# A nanobody against a lasso peptide biosynthesis protein

The site on this lasso peptide biosynthesis protein from Eubacteriales posed a mixed chemical problem. Its helices and loops set aromatic rings beside acidic side chains and exposed backbone, so a binder had to cover greasy surface without stranding polar groups.

Target sequence: MEELLCKLLKYMKAEHWVGACHATSSVLFVALSELGYNPILCIGEVRYKEILFDHSWIELDGKIIDLALSMALKDVDVSAPIVLDKDLSTLQKYEGQYGVTDGNGLDFEANSIMKNSFLDYMNGFPGLKNGLWDVVNIILDGKQNIDKLRIKYESVERNYINKKIY

Starting nanobody: QVQLVESGGGLVQPGGSLRLSCAASGFTFSYYNMYWVRQAPGKGPEWLSHMGANSNYAKYTDSVKGRFTISRDNAKNTLYLQMNSLKPDDTAVYYCVALSIYFGGEIYWGQGTQVTVSS

The predicted pose of the binder on its target:
């Protein structure tokens, strides 16, 4: 698992993936599943201090994996990856709240993502022949049959998490 | 500077047709999902249709499915909406919207074009 996360972080930095939480989590979901893990692909609102924003992340055995936070568009106070509940900058448990809501629901971008099938989302990534499936193949060392992956993951749905924080 | 400019709106009788266009500039058009959104008087915005960045899929809300057709020409940086069998309930301002669903950033809105369906 650690080698996979490192490869994805290196890819995100090299390709300048800023604000790419939905793409990052989607790639990571497929790659972790291919390695035999049982990840959950989550979407919802996340609160760090006084900032509430729409986000996507991975849950694995009840713990958070959030690599895209290190490449956020906005200046949130957390700028390092979260790996299995650990903030890699502080080496402590992350301080944010994942899947919380103030009652306003998802924004236009997040709702638009929810209107697409997972297959359409993965295929539609611009600038790559096979969309995000090419990124999955890269971080899994180039051994994947993409058409087989498309069939295997065609029915994936994102889990909308919306716990009220008051 | 990003611009989205809608055209092709106007007054039409019930049962008529209109074709909307949206000319885009100031960004890489082929990297963005494109949307048609309308807003009727006294109502909130309503998503109608969108098309994937590389034209690989199109989605429609139920109320326009079968009557409206979204298309795009990435070589001309233009989005289209063919509207057939128009009803008075289709009266609204129609907006072109550009969004990347892969990278964070601004949502770009056009100025809107008025469509009025009336006898």
């Amino acid at each position: 698992m650690e080698e996979l996360l490192c490869k994805l972080l290196k890819y995100m930095k090299a390709e300048h993936w800023v604000g790419a939480c939905h793409a990052t989590s989607s790639v990571l979901f497929v790659a972790l599943s291919e390695l035999g893990y049982n990840p959950i692909l989550c979407i919802g609102e996340v609160r760090y201090k006084e900032i509430l924003f729409d986000h996507s992340w991975i849950e694995l055995d009840g713990k958070i994996i959030d690599l895209a936070l290190s490449m956020a568009l906005k200046d949130v106070d957390v700028s390092a990856p979260i790996v299995l509940d650990k903030d890699l900058s502080t080496l402590q448990k992350y301080e944010g709240q994942y899947g919380v809501t103030d009652g306003n629901g998802l924004d236009f971008e997040a709702n638009s993502i929810m209107k697409n099938s997972f297959l359409d989302y993965m295929n539609g990534f611009p600038g790559l022949k096979n969309g995000l499936w090419d990124v999955v193949n890269i971080i899994l060392d180039g051994k994947q049959n993409i058409d087989k992956l498309r069939i295997k993951y065609e029915s994936v749905e994102r889990n909308y998490i919306n716990k009220k924080i008051y | 500077q990003v611009q989205l400019v809608e055209s092709g709106g106007g007054l039409v009788q019930p049962g008529g047709s209109l074709r909307l266009s949206c000319a885009a500039s100031g960004f890489t058009f082929s990297y963005y999902n494109m949307y048609w959104v309308r807003q009727a008087p006294g109502k909130g915005p309503e998503w109608l249709s969108h098309m994937g960045a590389n034209s690989n899929y199109a989605k429609y809300t139920d109320s326009v499915k079968g009557r409206f057709t979204i298309s795009r020409d990435n070589a001309k940086n233009t989005l289209y909406l063919q509207m057939n069998s128009l009803k008075p309930d289709d009266t609204a301002v129609y907006y072109c919207v550009a969004l990347s669903i892969y990278f964070g950033g601004e949502i770009y809105w056009g100025q809107g074009t008025q469509v009025t369906v009336s006898s």

All structures and binding effects here were computed, and none was measured. Numbering ran sequentially along each chain, not by an antibody scheme. Every swap was in the nanobody, and each mutant was compared with the parent sequence, the best design up to that point.

## The CDR3 loop and its neighbours

The first mutant combined Y to E at position 31, L to R at 99 and S to G at 100, and was a far poorer predicted binder. Y31 had rested on target P126, and L99 on target F108 and E109. No reliable pose emerged, perhaps because charges replaced nonpolar packing.

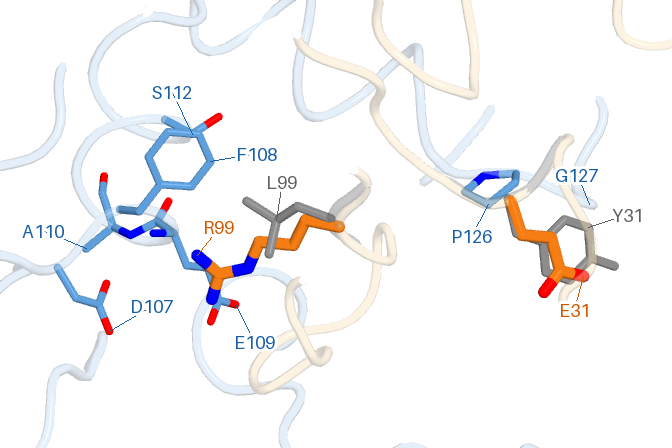
The swaps at 31 and 99, laid onto the parent's pose near target F108, E109 and P126, with old side chains gray, new ones orange and target residues blue. Here and below, any dashes link polar atoms that lie close in one sampled model; the discussion ignores those that don't recur across predictions.

S to N at position 100 was expected to enhance affinity and became the parent sequence. Both residues only grazed target E109. Binder H50 gained contact with target K115, but the contacts offered no clear explanation.

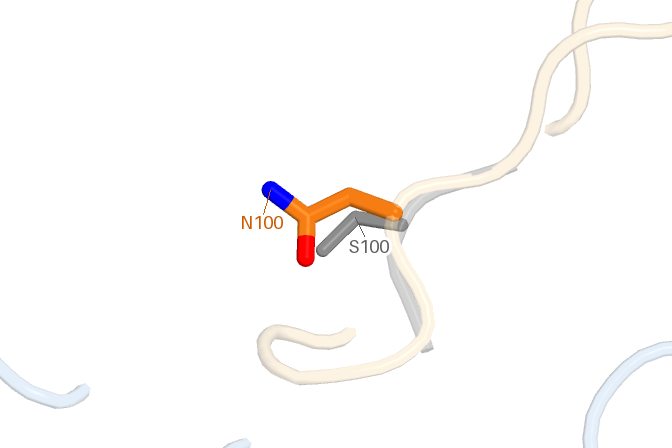
S to N at position 100, with no target residue close enough to draw.

With F to L at position 29, N to G at 54 and Y to W at 102, predicted binding was greatly reduced. Position 29 stayed off the target and 54 stayed marginal. W102 reached target A23 but lost the tyrosine's hydrogen bonds to the G124 and F125 backbone. Binder K59 also lost its salt bridge to target D120.

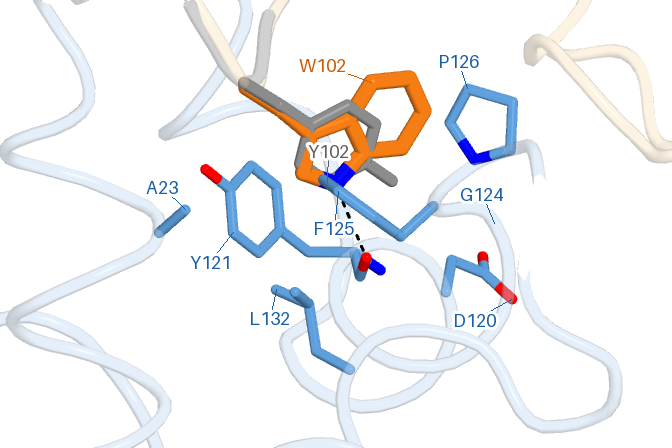
Y to W at position 102, beside target A23, Y121, G124 and F125.

Swapping I to L at position 101, Y to T at 102 and F to Y at 103 was predicted to be severely damaging. These positions had covered target W17, A20, Y121 and F125. The mutant had no dependable pose, possibly because threonine could not fill a ring's space.

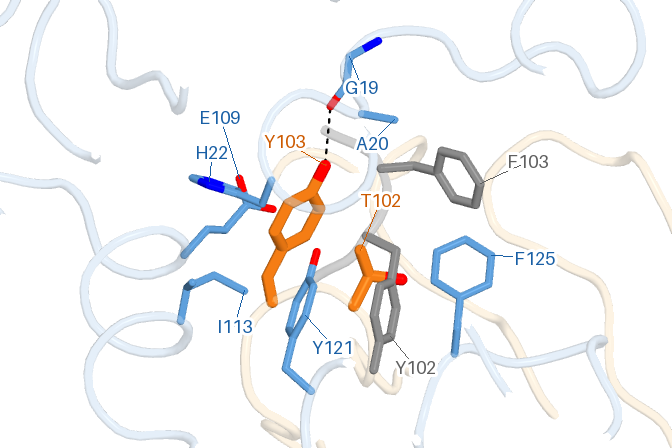
The swaps at 102 and 103, near target A20, Y121 and F125.

A mutant with A to R at position 53, Y to W at 102 and G to T at 104 was predicted to bind more tightly and became the parent sequence. Alanine had only brushed target G124, whereas R53 hydrogen-bonded to its backbone and lay against P126. T104 added a hydrogen bond to the target's G19 backbone and touched L73. W102 had also appeared in a poorer mutant, so its own effect remained unclear.

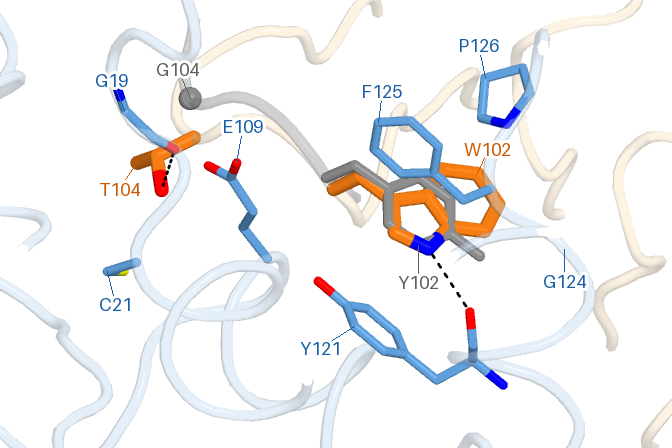
The swaps at 102 and 104, near target G19, Y121 and F125.

## CDR1 and CDR2 along the target's helices

Y to G at position 31, Y to K at 35 and Y to S at 57 were together expected to reduce affinity sharply. These tyrosines had met target P126, F108 and S112, and N116 and D120, respectively. No credible pose remained, plausibly because so much ring surface was removed.

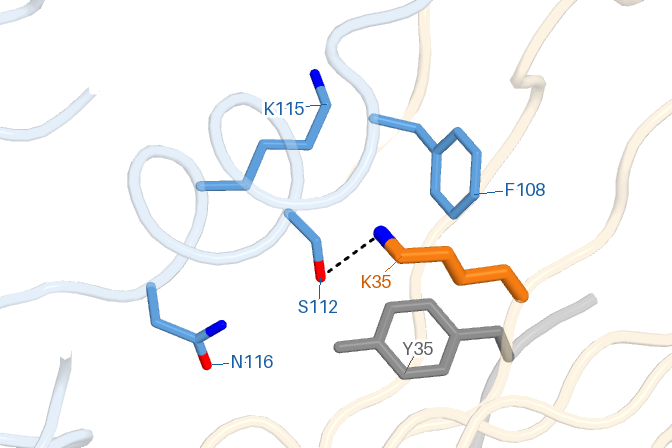
Y to K at position 35, near target F108, S112 and K115.

Pairing Y to A at position 31 with Y to K at 57 gave a poorer predicted binder. A31 still touched target P126. K57 lost the tyrosine's hydrogen bond to target N116 and found no lasting contact, even with acidic D120 nearby.

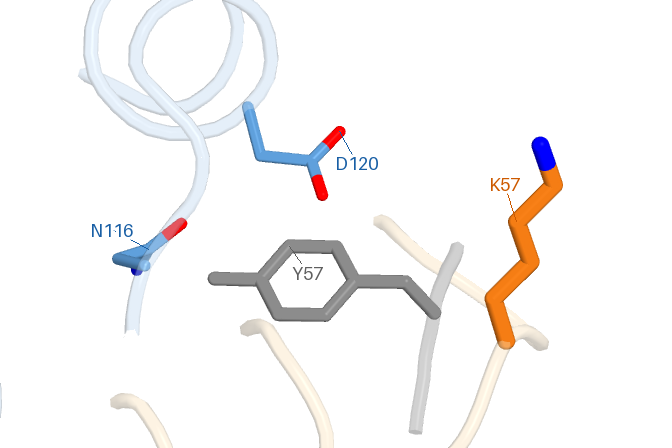
Y to K at position 57, beside target N116 and D120.

Predicted binding was reduced by N to D at position 33, Y to Q at 57 and V to I at 97. Position 33 still skimmed target N116, and 97 still met target F108. Q57 let go of N116 and D120, suggesting that a flexible amide could not stand in for the ring.

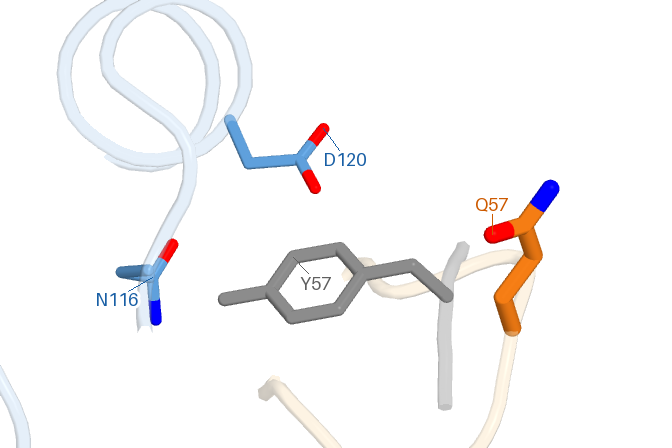
Y to Q at position 57, beside target N116 and D120.

The mutant carrying Y to M at position 31, N to H at 33 and R to F at 53 was predicted to bind much more weakly. M31 and H33 made much the same contacts as before. F53, having no side-chain donor, lost the hydrogen bond to target G124, and binder V37 and W47 came away from target F108 and K115.

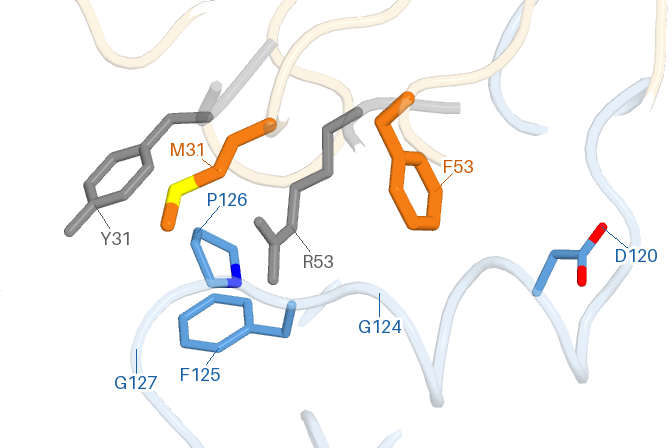
The swaps at 31 and 53, near target G124, F125 and P126.

## The aromatic patch and its rim

W to L at position 102, G to M at 105 and I to S at 107 made a much poorer predicted binder. W102 had lain across target Y121 and F125, the G105 backbone had bonded to target E109, and I107 had covered target F108. Without a trustworthy pose, the losses could not be apportioned.

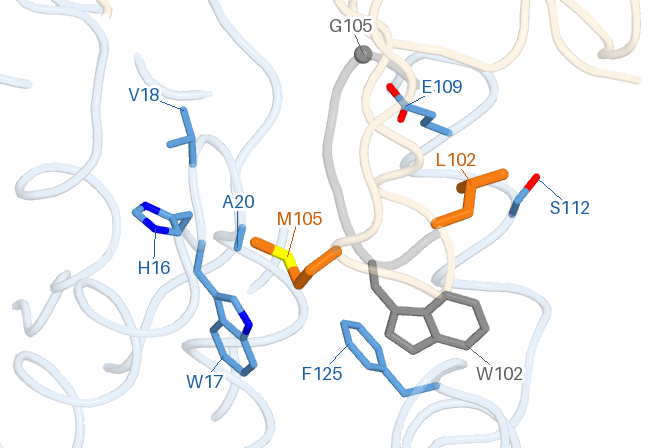
The swaps at 102 and 105, near target W17, E109 and F125.

Y to N at position 35, R to F at 53 and I to L at 101 were predicted to be damaging. N35 kept target F108 but lost S112, and F53 again gave up the G124 hydrogen bond. L101 kept isoleucine's contacts and added target S112, which apparently did not compensate.

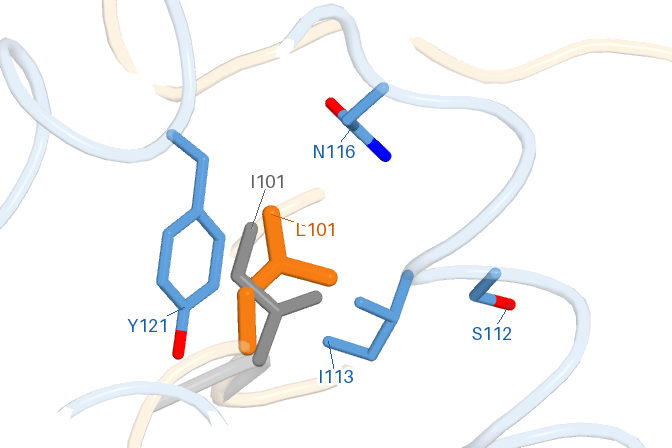
I to L at position 101, among target S112, I113 and Y121.

With Y to S at position 57, W to Y at 102 and F to L at 103, the nanobody was predicted to bind far more weakly and had no convincing pose. Tyrosine had served at 102 before, so suspicion fell more on the rings lost from 57, by target N116, and 103, by target W17 and F125.

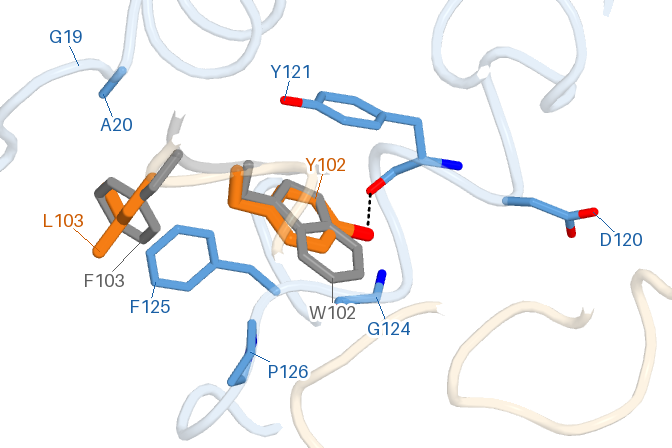
The swaps at 102 and 103, near target A20, Y121 and F125.

Y to N at position 31, N to D at 33 and I to V at 101 were predicted to be advantageous and entered the parent sequence. N31 still met target P126, D33 still grazed N116, and V101 kept I113 and Y121. Binder W47 and Y57 lost some packing, so the contacts did not explain the gain.

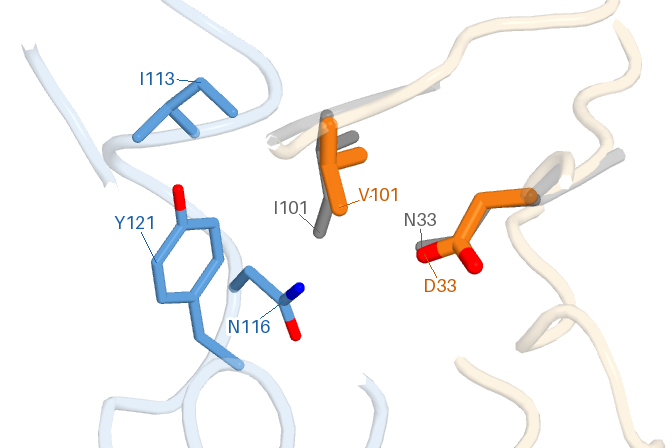
The swaps at 33 and 101, near target I113, N116 and Y121.

Predicted binding was improved by S to G at position 55 with L to I at 99, and both were carried forward. Position 55 stayed clear of the target. L99 had by then touched only target E109, while I99 also reached F108, perhaps because its branching fitted the helix better. Binder I107 shifted from F108 to E109.

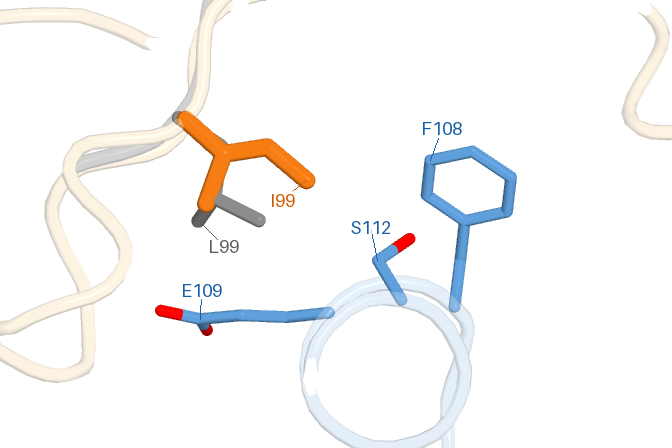
L to I at position 99, beside target F108, E109 and S112.

V to L at position 101, W to Y at 102 and T to S at 104 were expected to reduce affinity greatly. L101 matched valine's contacts, Y102 traded target A23 for L132, and S104 added a hydrogen bond to target E109. However, binder G105 and I107 lost E109 and V37 lost F108, suggesting a shifted fit.

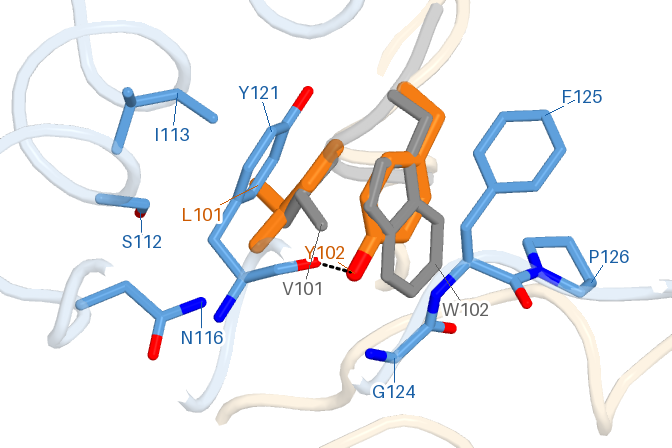
The swaps at 101 and 102, near target I113, Y121 and F125.

## Around target N116 and E109

D to K at position 33, alone, was predicted to be strongly damaging. Aspartate had scarcely reached target N116, whereas lysine packed and hydrogen-bonded there. Yet binder W47 lost target F108 and I99 lost E109, so the longer, positive side chain may have pushed the interface out of register.

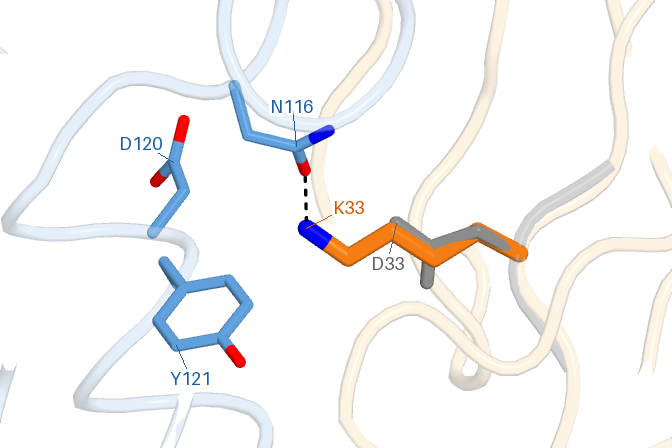
D to K at position 33, near target N116, D120 and Y121.

N to I at position 100 with G to R at 105 produced a far poorer predicted binder. I100 lost even the faint contact with target E109. R105 gave up glycine's backbone hydrogen bond to E109 and formed no salt bridge in exchange, while binder W109 left target F108.

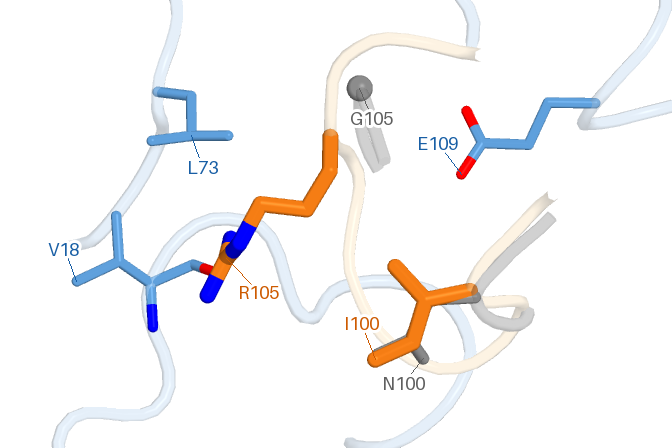
The swaps at 100 and 105, near target V18, L73 and E109.

Predicted binding was greatly reduced by Y to L at position 57 with G to P at 105. L57 still touched target D120 but had no hydroxyl for N116. P105 met target L73 but, lacking a backbone NH, could not donate a hydrogen bond to E109.

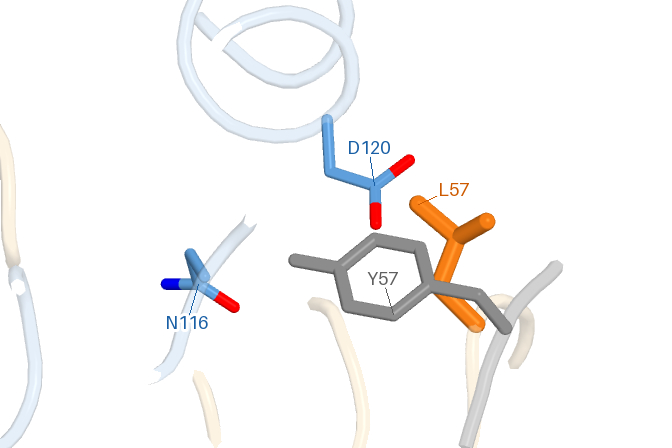
Y to L at position 57, beside target N116 and D120.

## What the target wanted

The best design was the parent sequence formed by the swaps at 55 and 99. It was a far better predicted binder than the start, with a confidently modelled interface.

Best design: QVQLVESGGGLVQPGGSLRLSCAASGFTFSNYDMYWVRQAPGKGPEWLSHMGRNGNYAKYTDSVKGRFTISRDNAKNTLYLQMNSLKPDDTAVYYCVAINVWFTGEIYWGQGTQVTVSS

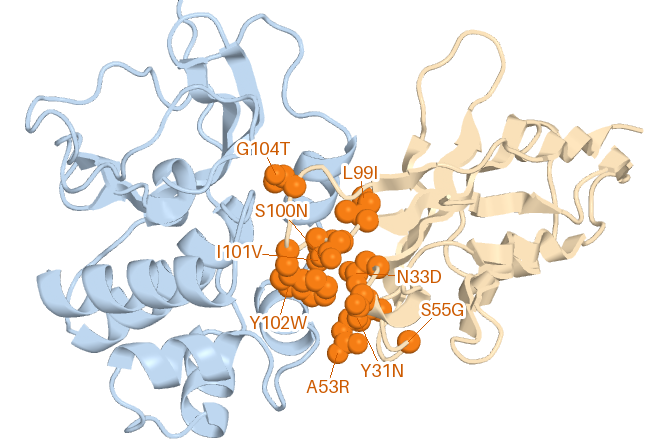
The whole final complex, with the target pale blue, the binder pale orange and side chains differing from the start as orange spheres.

The predictions favored a CDR3 with branched nonpolar residues, I99 against target F108 and E109 and V101 against I113 and Y121. They favored large rings, W102 and F103, over the target's W17, Y121 and F125 patch. Binder V37, W47, V97 and W109 enclosed target F108, and Y35 covered S112.

The favored polar contacts often involved backbone: binder R53 with target G124, W102 with Y121, T104 with G19, and G105 with the side of E109's helix through E109 itself. Y57 supplied both a ring against target D120 and a hydroxyl for N116. Short polar residues suited positions 31, 33 and 100.

The predictions disfavored lysine at 33, replacing Y35, Y57 or G105, and removing the rings at 102 or 103. Only the swaps S to N at 100 and D to K at 33 were tested alone, so the other preferences remained inferences from combined mutants.